# A nanobody against a hookworm cystatin domain-containing protein

A lysine projects from one strand of the cystatin domain-containing protein of *Ancylostoma ceylanicum*, offering a partner both a charged tip and a long hydrocarbon stem. In the starting model, all three complementarity-determining regions (CDRs) of a nanobody met at this residue. CDR3 also reached the target's helices and C-terminal tail.

Target sequence: MKTLVVILALCGLAYATNCPNLSEITKEDIDNVNTVALVTVSHAKGNVYKLNYAKYFDVTKTPPPTEYEHSRTLTIECGNKLEDFDYILGCKTETIDCKFARRYDKLTPEEKKLLKIEQ

Starting nanobody: QVQLVESGGGSVQAGGSLRLSCAASGSVYSIKSMAWFRQAPGKGREGVAVILASPRYSDAVKGRFTISQDNAKNTLYLQMNSLKPEDTAMYYCAADSKLRDYGVQLNAEVYDYWGQGTQVTVSS

The two are predicted to dock like this:
Amino acid sequence: MKTLVVILALCGLAYATNCPNLSEITKEDIDNVNTVALVTVSHAKGNVYKLNYAKYFDVTKTPPPTEYEHSRTLTIECGNKLEDFDYILGCKTETIDCKFARRYDKLTPEEKKLLKIEQ
Amino acid sequence: QVQLVESGGGSVQAGGSLRLSCAASGSVYSIKSMAWFRQAPGKGREGVAVILASPRYSDAVKGRFTISQDNAKNTLYLQMNSLKPEDTAMYYCAADSKLRDYGVQLNAEVYDYWGQGTQVTVSS
Repeated sequence: MKTLVVILALCGLAYATNCPNLSEITKEDIDNVNTVALVTVSHAKGNVYKLNYAKYFDVTKTPPPTEYEHSRTLTIECGNKLEDFDYILGCKTETIDCKFARRYDKLTPEEKKLLKIEQ
Repeated sequence: QVQLVESGGGSVQAGGSLRLSCAASGSVYSIKSMAWFRQAPGKGREGVAVILASPRYSDAVKGRFTISQDNAKNTLYLQMNSLKPEDTAMYYCAADSKLRDYGVQLNAEVYDYWGQGTQVTVSS
């Protein structure tokens, strides 16, 4: 029993949970991802969301793609819920390992500066 | 070097419908948002609708007009329903190469690229 539990815990640690943080974006959050995109979210069913990719931000070390899939799905593997709004989505691996999802209409002046959103 | 070409304007009676198209060509990947503006004789250009991710509309057209785009064809559309004589104007397609806050997206001054316009005339 204990040996099986330890093995399952180690296997669980090897598989990242896709649970983007919904709170204010920090510089550290941006430094922890490879892509930052503006997406429109719609709820599909349960914890699955449809994403429509509008734009990528040029704010990480990885240059934004010039061609990309505009329609993708996101499965959130925690209790966090997205609303049918526009979000700033940051991912290490697109849709598989996403670190933050921030409502676009709630961005603070500091967040807009980090994202290079101009007036 | 972005080129915008509008089409679909014309004359229609009040209550009618028109669909405008705007084809974008050239450096289209530099475009961050697109919008429709209009200008009636003797008036300035006024924002009608903009799309960055989700659409936004002026109060004058909410519920009657629908902006959409087809990224595969680099084309912006404006579906205009329940047209009124006060919708009579030259309609312009515009594109912005920078990401803008929602508060300025209906401001003509932020747009880098403009089409030549297509006339919409709504008779009573």

Every structure described here, and every gain, loss or unchanged result, was estimated by computation rather than measured. Residues are numbered sequentially along each chain, not by an antibody scheme. Each step made replacements in the parent sequence, the best design up to that point, and was compared with it.

## CDR3 along the target's tail

The first step combined L99R and D101G. Binder L99 had rested against target K55, the strand lysine, and F57, while binder D101 had formed a salt bridge with target K112. Both had made main-chain hydrogen bonds to target E118.

The variant ranked worse, and no reliable pose emerged. A positive charge beside K55 or the loss of the salt bridge could have been responsible, but the pairing did not separate them.

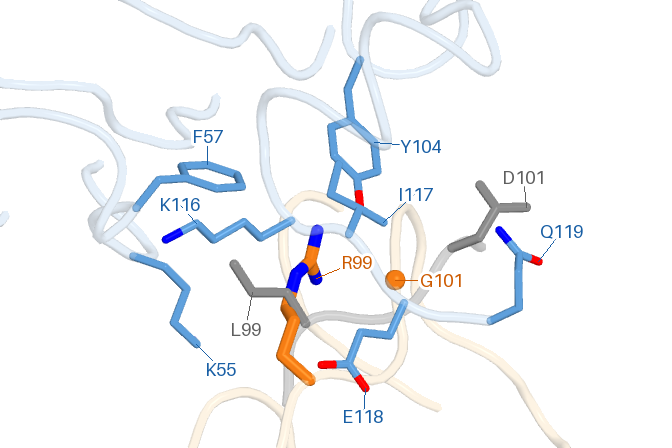
L99R and D101G laid onto the parent's pose, with old side chains gray, new ones orange, and target residues including K55, F57 and E118 blue. Each close-up shows one of several predicted models, with close polar atoms joined by dashes; the text counts only contacts that most of the models share.

## The margins of the site

S33T replaced a CDR1 serine that had only grazed target K55. Predicted affinity rose, and T33 was carried forward. The threonine made no lasting target contact, although binder R100 gained packing against target E118 and binder K32 lost its packing against K55. The benefit was presumably indirect, perhaps through an effect of the branched side chain on loop shape.

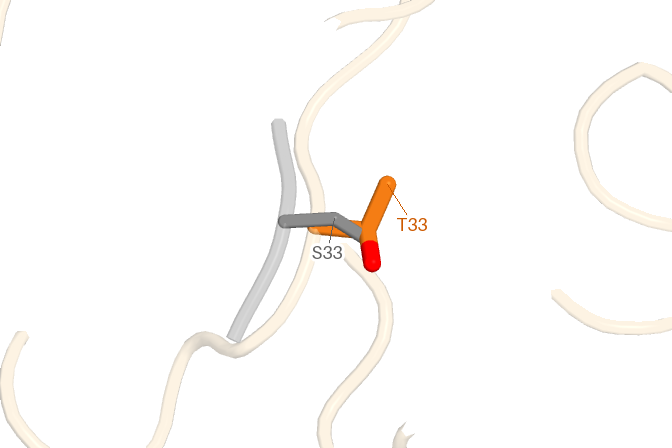
S33T, with no target residue near enough to be drawn.

V104H changed a CDR3 valine that had leaned on Q119, the target's terminal residue. This was predicted to diminish binding greatly, and the complex could not be modelled with confidence. A larger, more polar ring may have fitted poorly against the end of the tail.

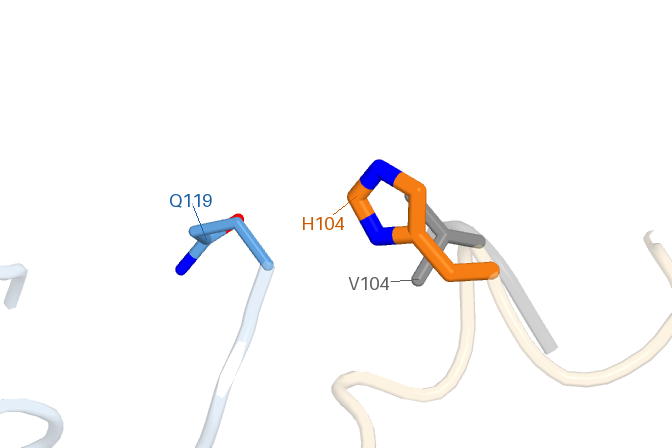
The binder's V104H replacement beside target Q119.

## Between the strands and the helical tyrosine

L52F and R100F were introduced together. In CDR2, L52 had touched target L38 and K55. In CDR3, R100 had lain against target E118 and hydrogen-bonded to the backbone of Q119.

The pair was predicted to bind better, and both entered the parent sequence. F52 kept the leucine's partners and also reached target Y104, while F100 kept only the E118 contact. Binder D101 gained a hydrogen bond to Y104 and packing against target I117, although binder S54 lost a backbone hydrogen bond to target D86. The ring at 52 plausibly bridged strands and helix, but this step could not apportion the credit.

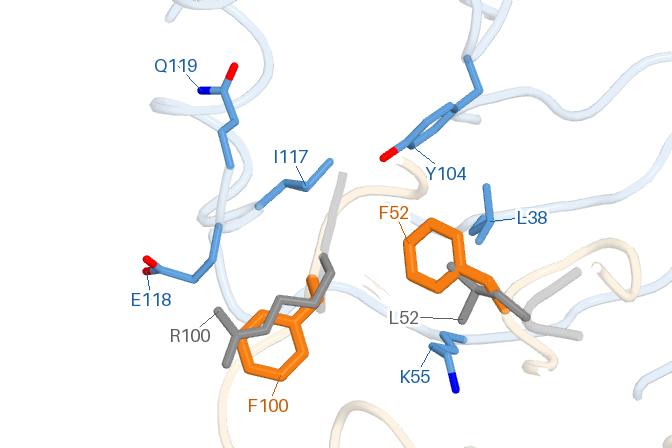
L52F and R100F among target L38, K55, Y104, I117, E118 and Q119.

D101S shortened the binder aspartate, which by then engaged target Y104, K112, I117 and the E118 backbone. Predicted affinity fell sharply, and no dependable pose was found. Serine can form hydrogen bonds, but it probably lacked the charge and reach to hold K112 and Y104 together.

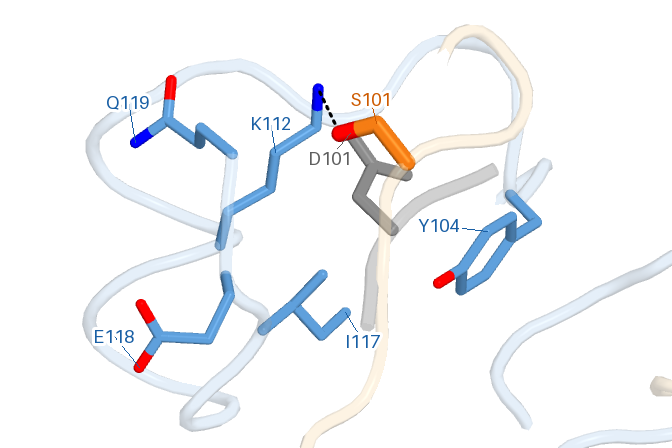
D101S with target Y104, K112, I117, E118 and Q119.

The next step paired Y29L with the reversion F52L. Binder Y29, in CDR1, had rested on target T66, and F52 on target L38, K55 and Y104.

The design ranked worse. L29 had no stable partner, and L52 fell short of Y104. The binder's S54 backbone bond returned, while D101 lost Y104 and I117. This reversal of the earlier contact changes suggested a role for position 52, though Y29L may have contributed.

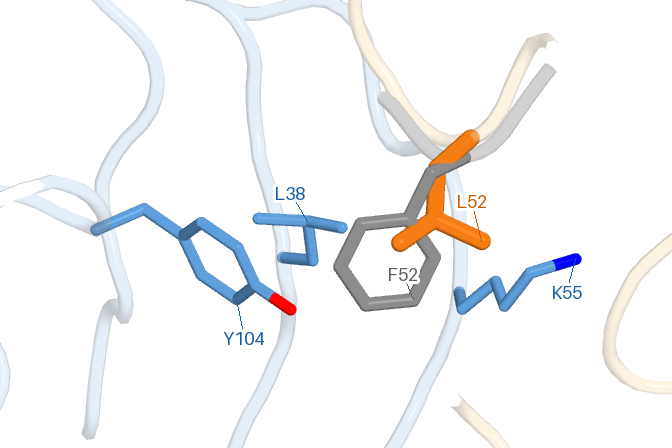
F52L beside target L38, K55 and Y104.

F52I altered the same ring alone, at its junction with target L38, K55 and Y104. Predicted affinity was lower. I52 retained L38 and K55 and added a backbone hydrogen bond to K55, and other contacts appeared nearby. However, it missed Y104, and binder D101 again lost Y104 and I117. Hydrophobicity alone seemed insufficient without the reach of the ring.

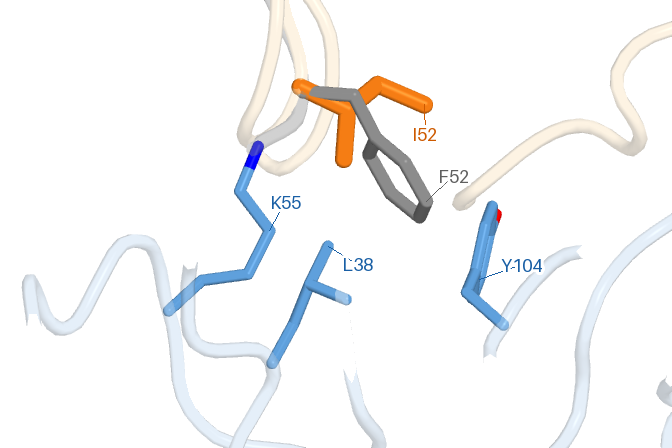
F52I beside target L38, K55 and Y104.

## CDR1 and the threonine loop

Y29S removed the binder ring that had lain on target T66. Predicted affinity was essentially unchanged, and the parent sequence kept Y29. Serine made no persistent target contact, which suggested that the T66 contact contributed little in this background.

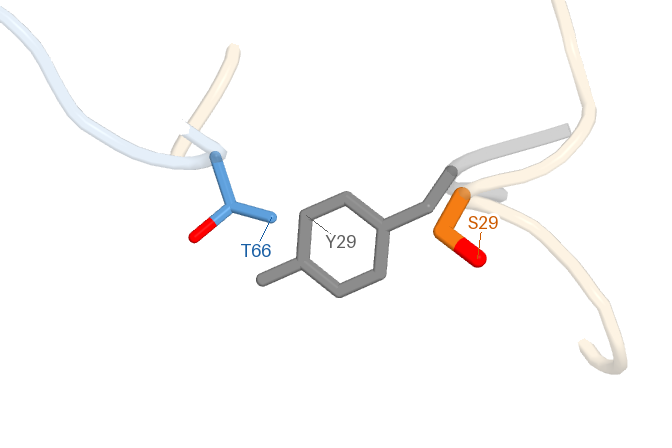
Y29S next to target T66.

## Around target Y104

F52Q and Y102I replaced two binder rings that had both touched target Y104. F52 had also contacted L38 and K55, and Y102 had hydrogen-bonded to target D86.

The variant was predicted to bind worse. Q52 exchanged packing for hydrogen bonds with K55 and Y104, and I102 touched Y104 and target D105 but lost the D86 bond. Among other shifts, binder D101 once more lost Y104 and I117. The new polar contacts apparently did not repay these losses, although neither replacement was tested alone.

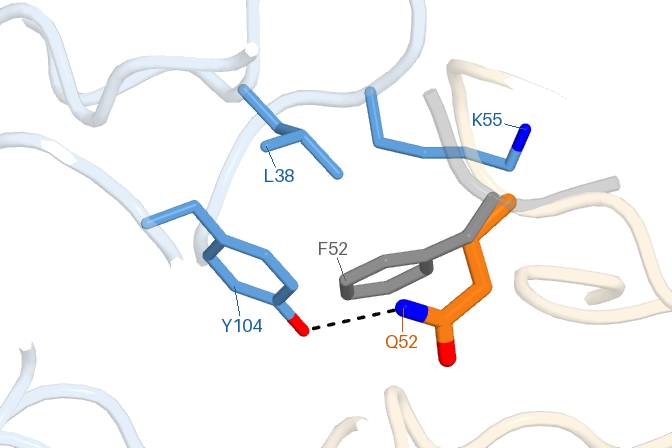
F52Q with target L38, K55 and Y104.

F100Y was then combined with D101N. Binder F100 had lain against target E118, while D101 had linked target Y104 and K112 to the tail. The design ranked far worse and gave no trustworthy pose. Asparagine has nearly the shape of aspartate without its charge, so loss of the salt bridge was a likely cause, though the added hydroxyl at 100 could not be excluded.

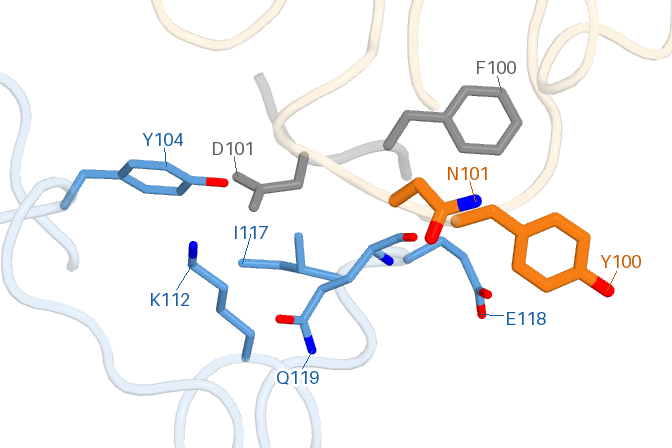
D101N and F100Y laid onto the parent's pose, with target Y104, K112, I117, E118 and Q119.

## Where strand and tail meet

L99I substituted an isomer for the binder leucine that had touched target K55 and F57 and paired with the E118 backbone. It was predicted to boost binding greatly, and I99 joined the parent sequence. The contacts were unchanged and did not explain the gain. Isoleucine branches nearer the backbone and favors extended conformations, so it may have steadied the pairing with the tail.

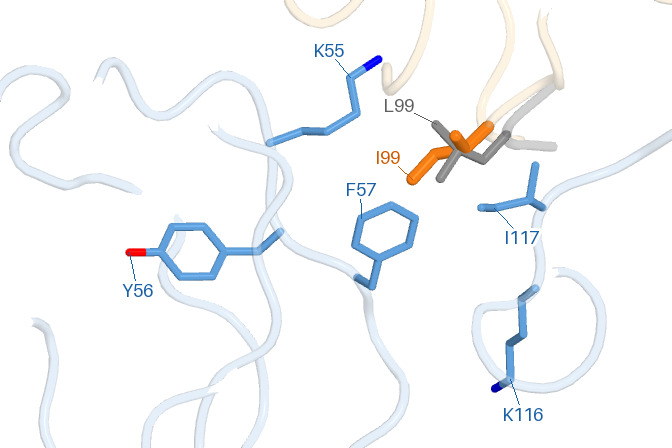
L99I among target K55, Y56, F57, K116 and I117.

I99R put a long, cationic side chain where isoleucine had met target K55 and F57. Predicted affinity fell steeply, leaving the pose uncertain. Arginine was probably ill suited to a nonpolar contact beside a lysine, which may also have mattered in the first step.

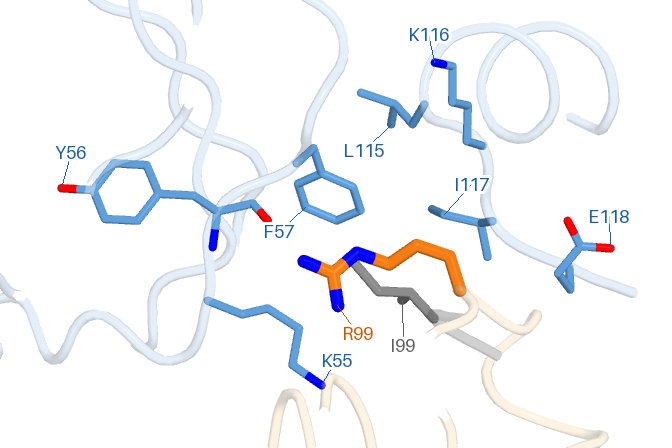
I99R laid onto the parent's pose, near target K55, Y56, F57 and L115 through E118.

D101E lengthened the binder acid that had contacted target Y104, K112, I117, E118 and, in this parent, Q119. The variant was predicted to bind far worse. E101 preserved the K112 salt bridge, the E118 backbone bond and the Q119 contact, but lost the Y104 hydrogen bond and the packing on K112 and I117. The position therefore appeared to require aspartate's length as well as its charge.

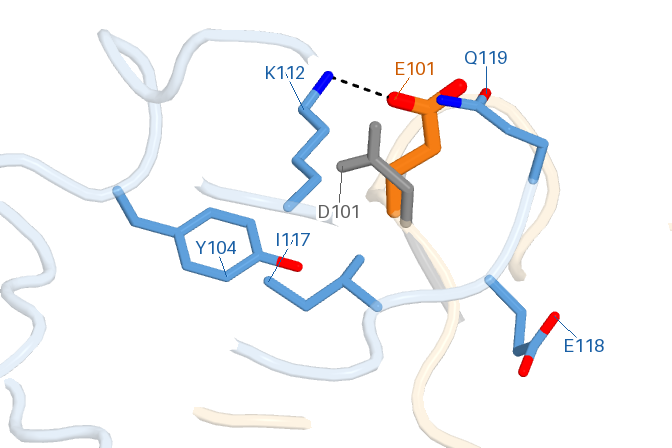
D101E with target Y104, K112, I117, E118 and Q119.

## The contacts with target T66 and E118

Y29T and F100Y changed the binder rings that had rested on target T66 and E118, respectively. Predicted affinity was lower. Both new residues kept those partners, so the contacts offered no clear reason.

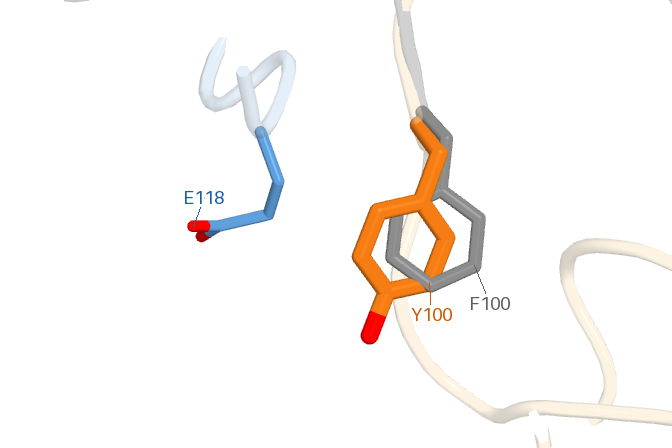
F100Y beside target E118.

Y29T was next made alone, again replacing the ring on target T66. It ranked far worse. T29 held no steady contact, and binder D101 lost target Y104 and I117. Since serine had been tolerated in an earlier parent, loss of the ring was an inadequate explanation. Threonine may have shifted the wider pose, though why the penalty was smaller alongside F100Y remained unclear.

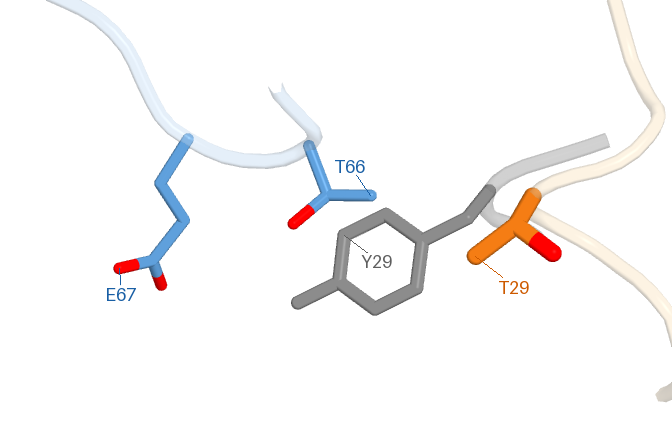
Y29T near target T66 and E67.

Another step joined I99D to F100Y. Binder I99 had contacted target K55, F57 and the E118 backbone, and F100 had also touched E118.

The combination was predicted to diminish binding severely. All those contacts survived, and D99 even added a salt bridge to K55. The cost of stripping water from a carboxylate beside F57 may have outweighed that ion pair, although the share due to F100Y was unknown.

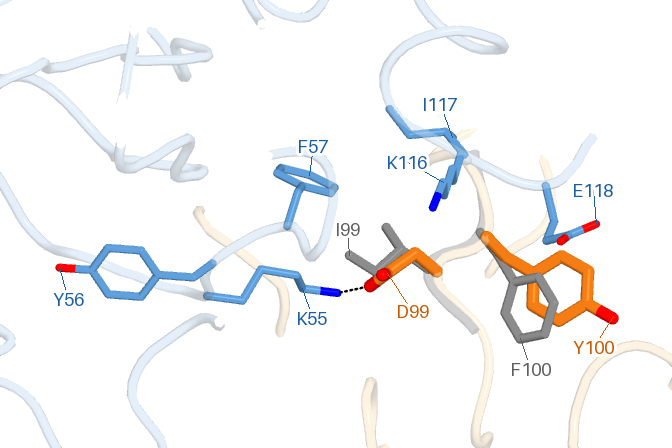
I99D and F100Y with target K55, Y56, F57, K116, I117 and E118.

## The base of CDR3

Y111R replaced a binder tyrosine that had made no sustained contact with the target. The design ranked worse. Arginine made none either, but binder D101 lost its contact with target Q119. The tyrosine may have helped support the loop from within the nanobody.

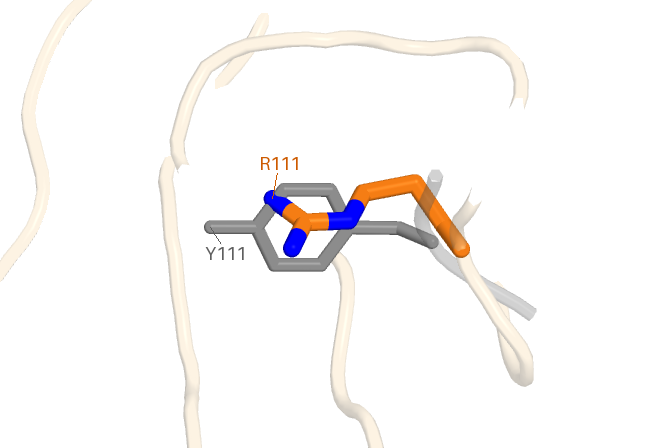
Y111R, with no target residue close enough to be shown.

## What the target wants from a binder

The best design carried S33T, L52F, L99I and R100F. It ranked far better than the starting nanobody, and its interface was modelled with confidence.

Final sequence: QVQLVESGGGSVQAGGSLRLSCAASGSVYSIKTMAWFRQAPGKGREGVAVIFASPRYSDAVKGRFTISQDNAKNTLYLQMNSLKPEDTAMYYCAADSKIFDYGVQLNAEVYDYWGQGTQVTVSS

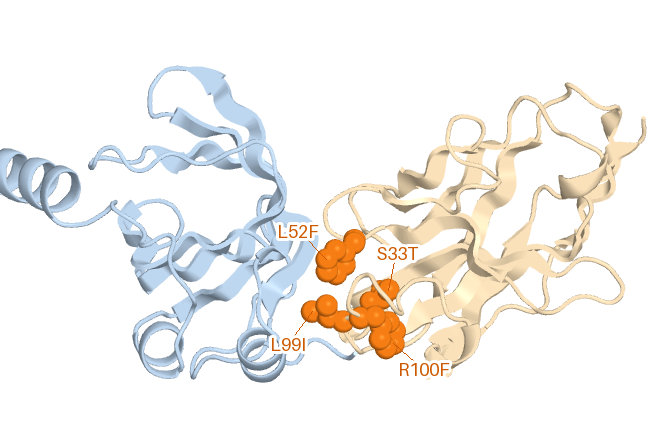
The final complex, with the target pale blue, the binder pale orange, and side chains that differ from the start as orange spheres.

The predictions favored a CDR3 paired with the backbone of target E118 through binder positions 99 and 101. At 99 they preferred a branched, nonpolar isoleucine against target K55 and F57. At 101 they preferred aspartate, which reached both target K112 and Y104. Phenylalanine at binder 52 spanned target L38 and Y104, and valine at binder 104 suited the end of the tail better than histidine. Binder T33 seemed to help indirectly, while F100 and Y102 belonged to the favored interface without their separate contributions being established.

The predictions disfavored designs with either charge at binder 99, a neutral or longer residue at 101, a nonaromatic residue at 52, threonine at 29 or arginine at 111. An added hydrogen bond or salt bridge was no assurance of higher predicted affinity when it came at the expense of a well-fitting side chain.